Student: The starting design is a nanobody against a GFA family protein from Alphaproteobacteria.

The target sequence is: MRTGRCLCGSVRFAAEPRKPHIAACHCGMCRRWASGPFMAVHCRNVRFESDRHVRRFRSSDWAERGFCDRCGSTLFYHMLGSDEYGMAAGLFDDLKGLQFALQLYIDHKPDFYAFAQQTRTLTEADIVARNPGSK

The nanobody starts as: QVQLVESGGGLVQAGGSLRLSCAASRSAKRADLMGWYRQAPGKQRELVADIFDNGITEYADSVKGRFTIARDNAKNTAYLQMNSLKPEDTAVYYCNADWYNPKIPELWGQGTQVTVSS

This is the structural model for those sequences.
């Protein structure tokens, strides 16, 4: 279990990373939402100390995105009907042992940035092939 | 039906080497990620090394330079070469395979014991 919080501290959580990996999503929706790639840790068993300031926006038929309604911090992407969350990597109190391993929608990445690390990359086509019922 | 089967564990003196293998018990779709985790008594399971199907590898700091992970994509098989073994490497080593696909759950092996005597 790893712990984290939003910028203002009104949202505090504990979550269980599925893998000690950070992924960056370059899709248009994530970039519009996070003002850059959405960097997240795929987690299960997410627990909030209080959900009073957790605001949820249903961004598709399959998912919602969470943010703090006090400070605006990007919190998570959540697959509806599941225990699967992408918790924003910057929220974690301790990043030790988390490795940047994966980039999603690499074909949607704009040219003005690039990461120096070599990572596994997936295009939109690769992702659709793995999950044809989602976007 | 599909299981991961580890082999190659055992007892070895410090400074020695072992090579672990992990293979699917039946034909399976190529995993996106294969890796090795270890768990010592009283500790949590920790990542040792993993390797993506495109050959990109990751290692825990504690094993860098001593351990090498490799895979054979056609056989869905992963190998962990463990050199310069230390007593603190003593653990049960678990193979993991992941398809990053909600319809294909990740698999764990049963584990193989590695014991490094001083």
């Amino acid at each position: 279990m790893r712990t984290g919080r939003c910028l203002c501290g009104s949202v505090r959580f504990a979550a269980e990373p599925r893998k000690p990996h950070i992924a960056a999503c370059h899709c248009g929706m994530c970039r519009r939402w996070a003002s850059g790639p959405f960097m997240a840790v795929h987690c299960r068993n997410v627990r909030f100390e209080s959900d009073r300031h957790v605001r949820r926006f249903r961004s598709s038929d399959w998912a919602e995105r969470g943010f703090c309604d006090r400070c605006g911090s990007t919190l998570f992407y959540h697959m509806l009907g599941s225990d699967e969350y992408g918790m924003a990597a910057g929220l974690f109190d301790d990043l030790k042992g988390l490795q940047f391993a994966l980039q999603l929608y690499i074909d949607h990445k704009p040219d003005f940035y690039a990461f120096a690390q070599q990572t596994r990359t997936l295009t939109e086509a690769d992702i659709v092939a793995r999950n044809p019922g989602s976007k | 039906q599909v299981q991961l089967v580890e082999s190659g564990g055992g007892l070895v003196q410090a400074g020695g080497s072992l090579r672990l293998s992990c293979a699917a018990s039946r034909s399976a779709k190529r995993a996106d990620l294969m890796g090795w985790y270890r768990q010592a008594p009283g500790k949590q399971r920790e990542l040792v090394a993993d390797i993506f199907d495109n050959g990109i590898t990751e290692y825990a700091d504690s094993v860098k330079g001593r351990f090498t992970i490799a895979r054979d994509n056609a056989k869905n098989t992963a190998y962990l070469q463990m050199n310069s073994l230390k007593p603190e490497d003593t653990a049960v080593y678990y193979c993991n395979a992941d398809w990053y696909n909600p319809k294909i759950p990740e698999l764990w092996g049963q584990g193989t014991q590695v014991t490094v005597s001083s």

How does it sit?

Tutor: The structures and binding outcomes here all come from computer prediction, not measurement. Numbering runs sequentially along each chain, without an antibody scheme. The binder's CDR2 lies against the target's His21, Gln99, Ala101 and Gln118 through Arg120. CDR1 and CDR3 meet the target's Arg18 to His21 stretch and the region around Arg130, while framework Leu47 rests on target Pro20.

Student: Take glutamine in place of Pro102, a CDR3 residue lying against target Asn131. True or false: this variant is predicted to bind less tightly than the starting design.

Tutor: False; it is predicted to bind more tightly and becomes the baseline. Gln102 keeps the Asn131 contact and adds a backbone-to-backbone hydrogen bond with target Arg130. Proline has no backbone NH, so replacing it plausibly permits that bond. The binder's Leu33 and Phe52 also gain contact with target His21.

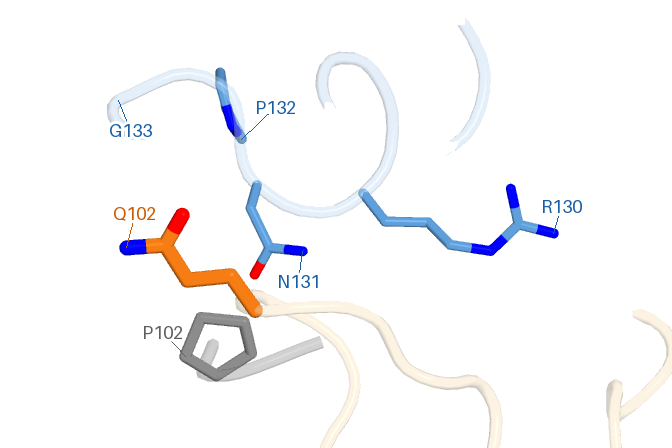
Glutamine (orange) in place of Pro102 (gray), with target residues including Arg130 and Asn131 in blue. Here and below, any dashes link polar atoms that lie close in one sampled model; only those that persist from model to model count as bonds in the text.

Student: Asn96 in CDR3 hydrogen-bonds to target Lys19. What consequence does glutamate in place of Asn96 have?

Tutor: Essentially none for predicted binding, so the baseline stays. Glu96 makes a salt bridge with Lys19, but binder Leu33 loses target His21. Lys19 already has acidic partners, so another may add little.

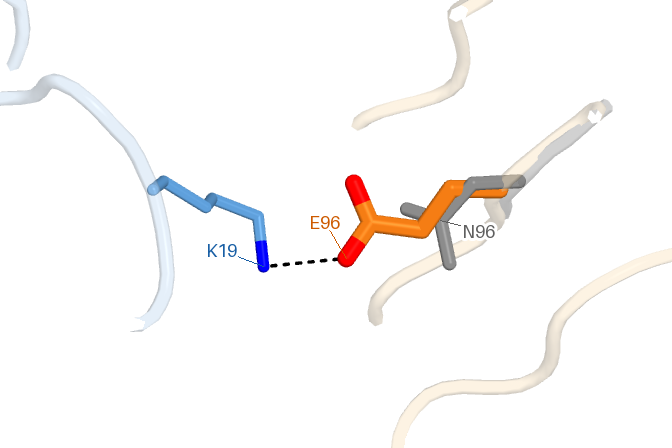
Glutamate in place of Asn96, with target Lys19.

Student: Asp53 in CDR2 forms a salt bridge with target Arg120. Does proline in place of Asp53 reduce affinity?

Tutor: Yes, predicted affinity seems to fall sharply, and no reliable binding arrangement emerges. Proline removes the charge and constrains the backbone, and either could contribute.

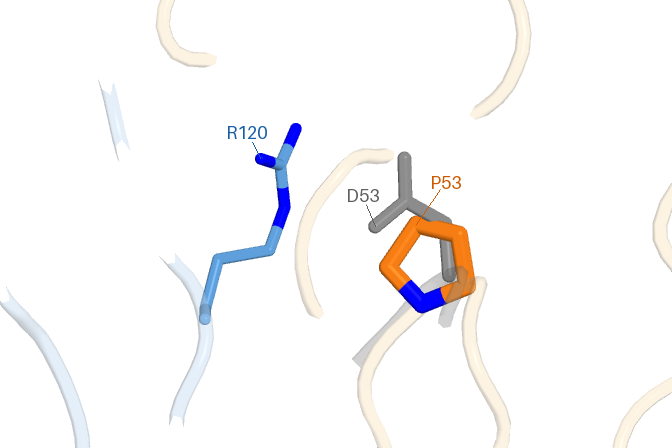
Proline in place of Asp53, overlaid on the earlier pose, with target Arg120.

Student: Asp98 in CDR3 pairs with target Arg18 and Lys19. How does glutamate in place of Asp98 affect the thermodynamic favourability of binding?

Tutor: It goes down in the prediction. Glu98 bridges only to Lys19, and despite some new contacts elsewhere, binder Gln102 loses its hold on target Arg130 and Asn131. The charge is the same, so the extra length probably unsettles the loop.

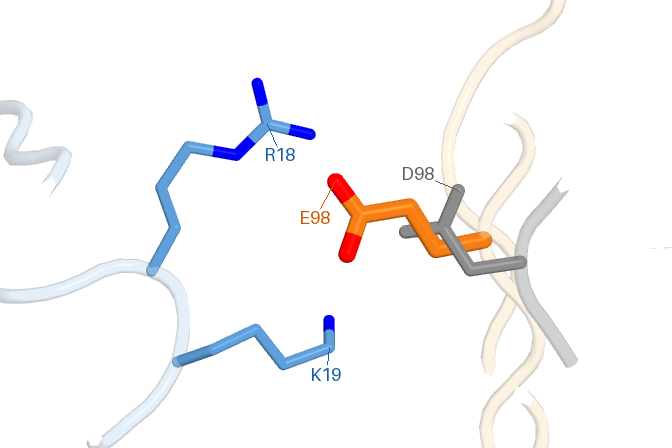
Glutamate in place of Asp98, with target Arg18 and Lys19.

Student: In the baseline, Glu106 of CDR3 also forms salt bridges with target Arg18 and Lys19. If a variant with methionine in place of Glu106 were built, would it beat the baseline?

Tutor: Probably not; it is expected to fall far short, and its placement on the target is uncertain. Methionine has similar reach but no charge, which suggests that this basic pair needs the carboxylate.

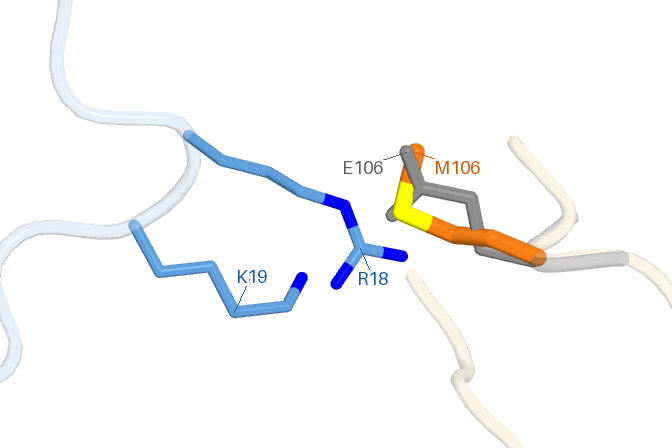
Methionine in place of Glu106, overlaid on the earlier pose, with target Arg18 and Lys19.

Student: Asn101 in CDR3 rests against target Arg130. Is aspartate in place of Asn101 harmful or helpful?

Tutor: Neither; it is predicted to be roughly neutral and is not kept. Asp101 only grazes Arg130, and the binder's Lys29 now lies near that like charge. An acid beside an arginine does not guarantee a salt bridge.

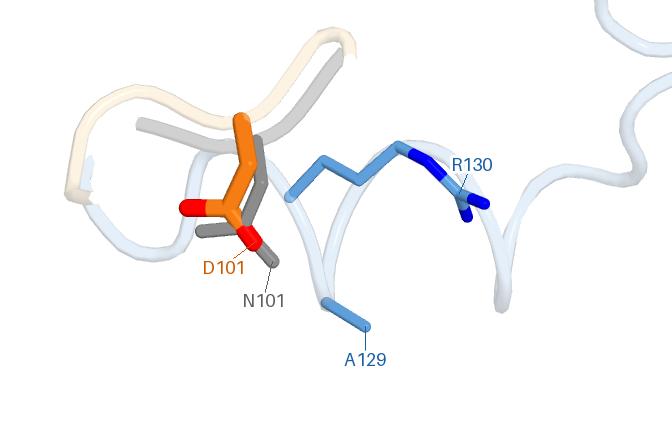
Aspartate in place of Asn101, with target Ala129 and Arg130.

Student: Tyr59 in CDR2 only brushes target Gln99 in the baseline. True or false: glutamate in place of Tyr59 weakens predicted binding.

Tutor: False; predicted binding is about equal, and the baseline stands. Glu59 is just as peripheral, which probably explains why such different chemistry is tolerated.

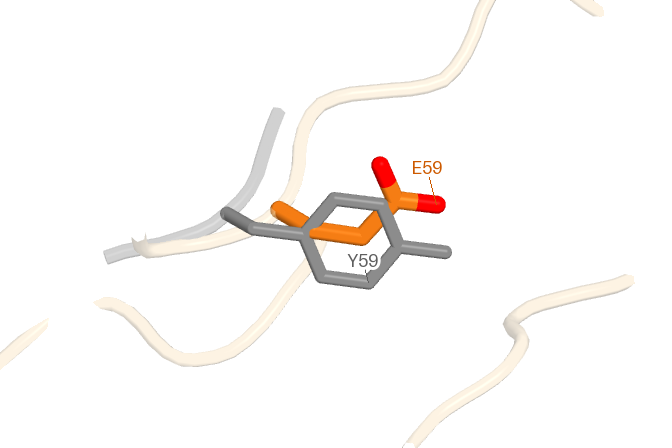
Glutamate in place of Tyr59, with no target residue near enough to draw.

Student: Ile56 in CDR2 lies against target Gln118 and Thr119. What does leucine in place of Ile56 do to binding?

Tutor: Modelled binding is about unchanged, so isoleucine stays. Leu56 covers the same residues, and framework Tyr37 picks up target Pro20. Either hydrophobic shape seems to suit this surface.

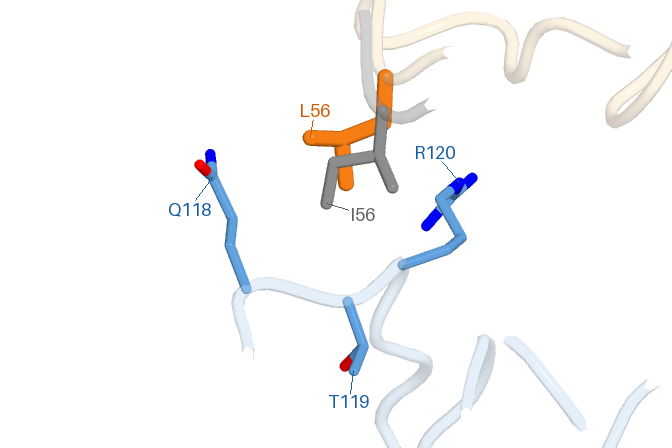
Leucine in place of Ile56, with target Gln118, Thr119 and Arg120.

Student: Trp99 in CDR3 makes only glancing contact with target Arg130. Does leucine in place of Trp99 reduce affinity?

Tutor: Yes, computed affinity seems to decrease. Leu99 is equally marginal, but the binder's Asn101 loses its packing against Arg130 and Gln102 loses its backbone bond there. The large ring may support the loop that presents those neighbours.

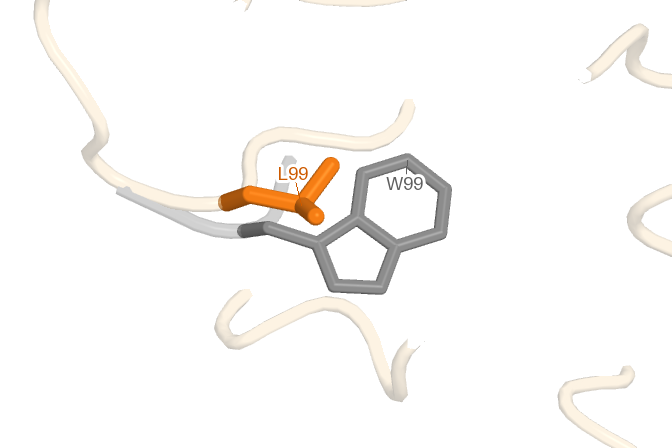
Leucine in place of Trp99, with no target residue near enough to draw.

Student: Phe52 in CDR2 nestles among target His21, Ala101 and Arg120. How does tyrosine in place of Phe52 affect the favourability of binding?

Tutor: It is predicted to drop steeply. Only a hydroxyl is added, so the site may be too snug for it or unable to satisfy a polar group.

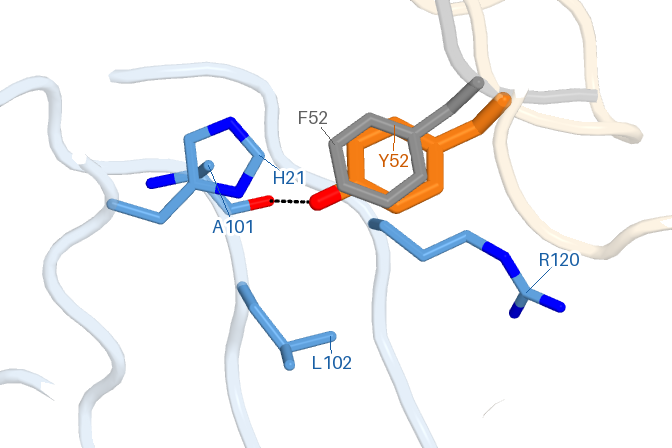
Tyrosine in place of Phe52, with target His21, Ala101, Leu102 and Arg120.

Student: Glu58 in CDR2 hydrogen-bonds to target His21 and touches Gln99. Would a variant with asparagine in place of Glu58 beat the baseline?

Tutor: Most likely yes, by the prediction, and it becomes the baseline, keeping Gln102. Asn58 retains the Gln99 contact but loses the hydrogen bond, so the contacts don't explain the gain. Perhaps a charge is costly to bury here.

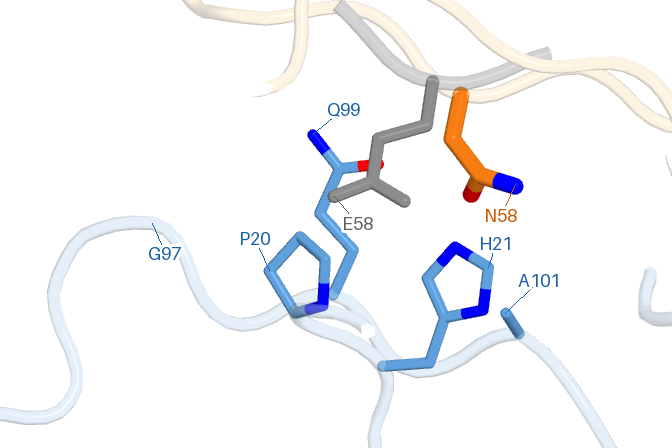
Asparagine in place of Glu58, with target residues including His21, Gln99 and Ala101.

Student: In this baseline, Tyr100 of CDR3 lightly touches target Arg18, Lys19, His21 and Arg130. Is proline in place of Tyr100 harmful or helpful?

Tutor: Harmful, according to the prediction. Pro100 skims only Arg130. Binder Gln102 loses its backbone bond, and binder Asn58 loses target Gln99. Proline may distort the loop, though the missing ring could matter too.

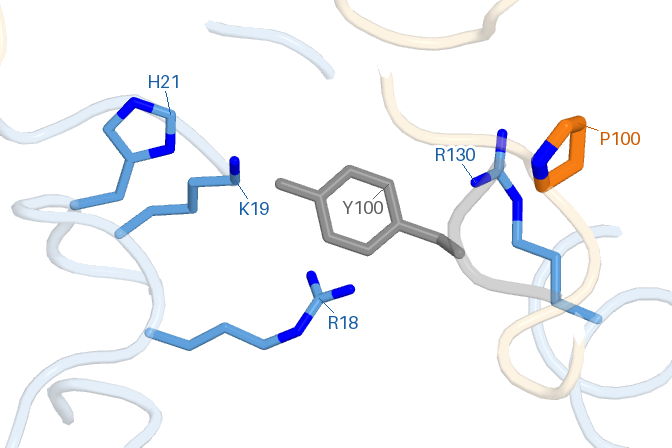
Proline in place of Tyr100, with target Arg18, Lys19, His21 and Arg130.

Student: Leu33 in CDR1 sits against target Lys19 and His21. True or false: with valine in place of Leu33, predicted binding is less tight.

Tutor: True, it is predicted to be less tight. Val33 keeps Lys19 but loses His21, probably because it is too short to span both. New packing by binder Tyr100 on Lys19 and by binder Asp53 on target Arg120 doesn't compensate.

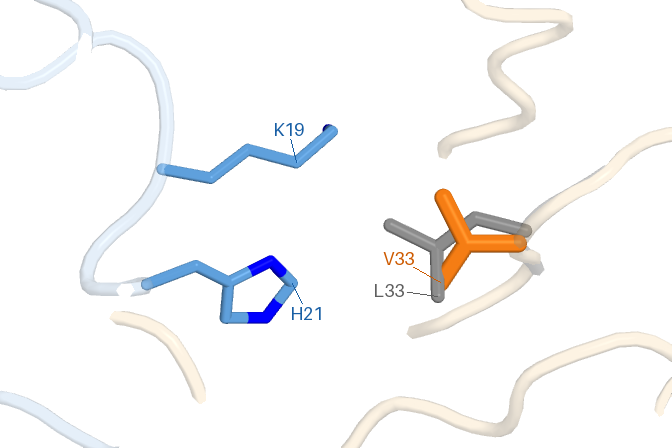
Valine in place of Leu33, with target Lys19 and His21.

Student: Back to the binder's Asp53 and its salt bridge with target Arg120. What follows from lysine in place of Asp53?

Tutor: Predicted binding becomes weaker. Lys53 puts a positive charge near target Arg120 and Arg130, although binder Asp32 now bridges to Arg120. Both replacements at this position remove the acid and do worse, suggesting that negative charge suits it.

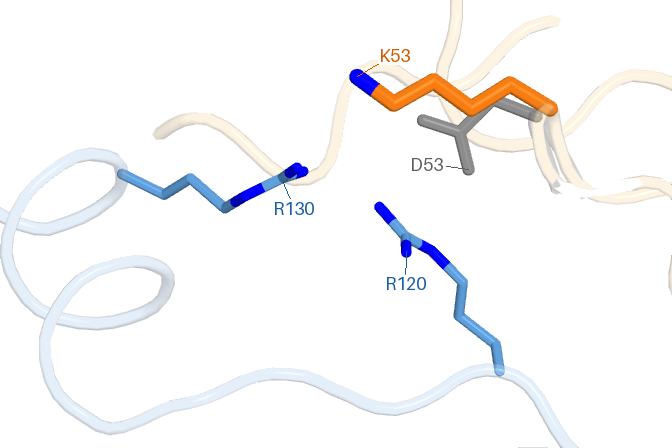
Lysine in place of Asp53, with target Arg120 and Arg130.

Student: The binder's Phe52 still lies among target His21, Ala101 and Arg120. Does lysine in place of Phe52 reduce affinity?

Tutor: Yes, predicted affinity seems to plunge, with no dependable docking arrangement. Lysine gives up the ring and would bring positive charge toward Arg120. Taken with tyrosine, this suggests the site wants a fully nonpolar side chain.

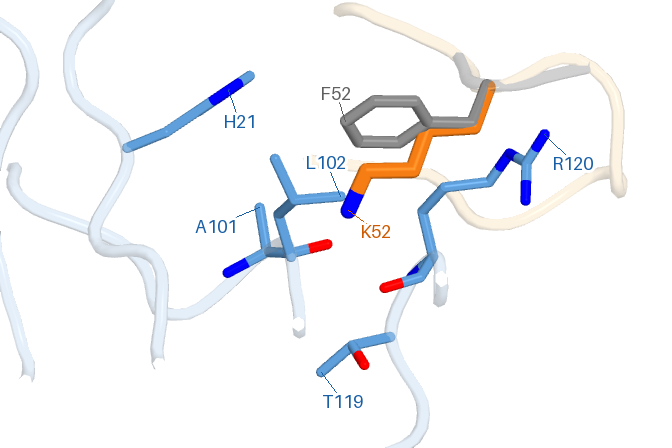
Lysine in place of Phe52, overlaid on the earlier pose, with target residues including His21, Ala101 and Arg120.

Student: How is the favourability of binding affected by threonine in place of Leu33, the binder residue spanning target Lys19 and His21?

Tutor: It goes far down in the prediction. Thr33 loses His21 and scarcely reaches Lys19, though binder Tyr100 settles against that lysine. Threonine is shaped like valine but polar, so both length and hydrophobicity appear to matter.

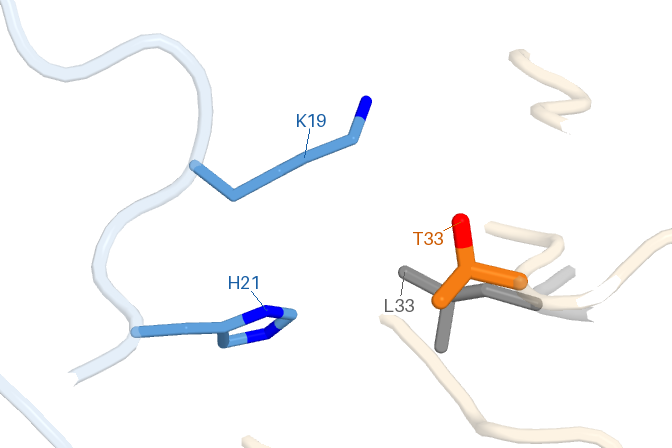
Threonine in place of Leu33, with target Lys19 and His21.

Student: The baseline's Asn58 touches target Gln99. If built, would a variant with phenylalanine in place of Asn58 bind better?

Tutor: Most likely yes; it is predicted to bind better and becomes the baseline. Phe58 lies across target Gln99, Phe100 and Ala101. Both uncharged replacements improve on glutamate, and the ring probably adds to that by covering more surface.

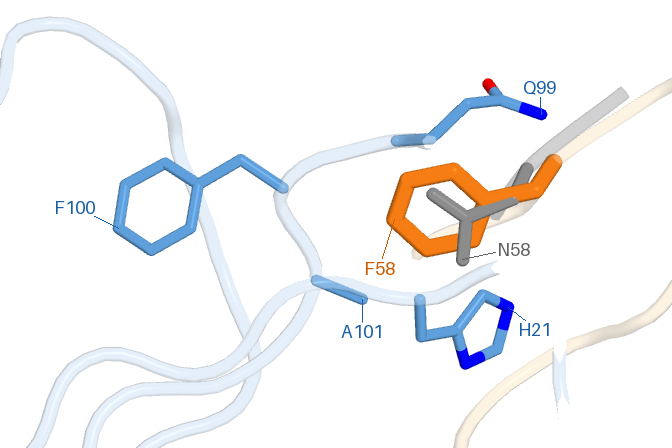
Phenylalanine in place of Asn58, with target His21, Gln99, Phe100 and Ala101.

Student: The binder's Asn101 still rests on target Arg130. Is threonine in place of Asn101 harmful or helpful?

Tutor: It is predicted to be harmful. Thr101 contacts target Leu122 instead. Binder Asp32 loses its salt bridge with Arg130, and binder Gln102 loses its backbone bond and its contact with target Asn131. Since aspartate is tolerated, the shape it shares with asparagine may suit this loop better than threonine's early branch.

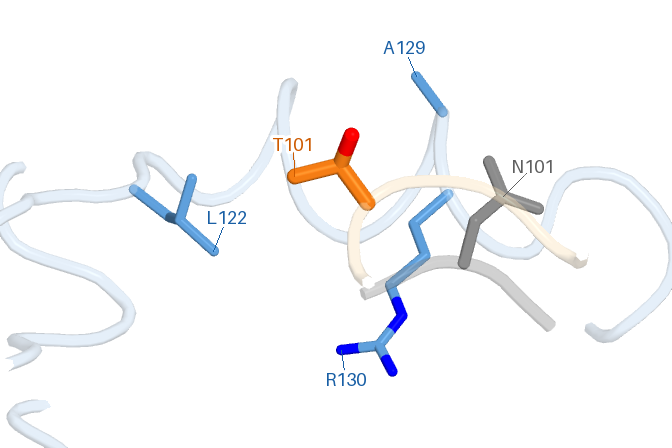
Threonine in place of Asn101, with target Leu122, Ala129 and Arg130.

Student: Which design comes out best overall?

Tutor: The one carrying two mutations, glutamine in place of Pro102 and phenylalanine in place of Glu58. It is predicted to bind far better than the starting design, with a confidently modelled interface.

Its sequence is: QVQLVESGGGLVQAGGSLRLSCAASRSAKRADLMGWYRQAPGKQRELVADIFDNGITFYADSVKGRFTIARDNAKNTAYLQMNSLKPEDTAVYYCNADWYNQKIPELWGQGTQVTVSS

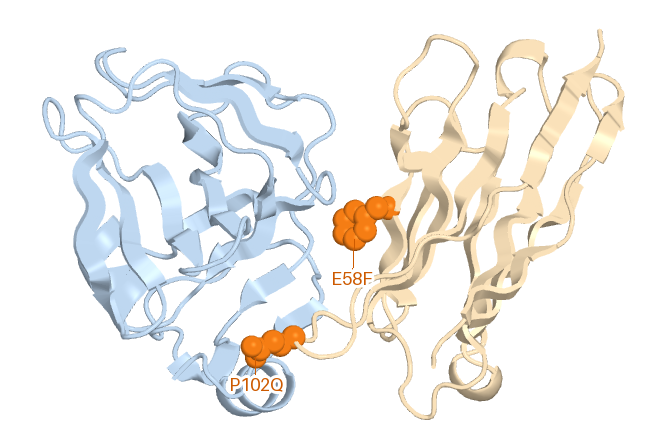
The final complex, with the target pale blue, the binder pale orange and the side chains that differ from the start as orange spheres.

Student: So what does this target want from a binder?

Tutor: The predictions favor acids facing its basic residues: binder Glu106 and the short Asp98 at target Arg18 and Lys19, and binder Asp53 at target Arg120. They favor nonpolar packing between those charges, with binder Leu33 spanning target Lys19 and His21, Phe52 among target His21, Ala101 and Arg120, and Phe58 over target Gln99 to Ala101.

They also favor a CDR3 that lets Gln102 bond through its backbone to target Arg130, apparently supported by the binder's Trp99, Tyr100 and Asn101. Binder positions 56, 59 and 96 tolerate the substitutions tried, without predicted gain.

The predictions argue against polar groups at binder position 52, shorter side chains at 33, a longer acid at 98, losing the acid at 53 or 106, threonine at 101, and proline at 53, 100 or 102.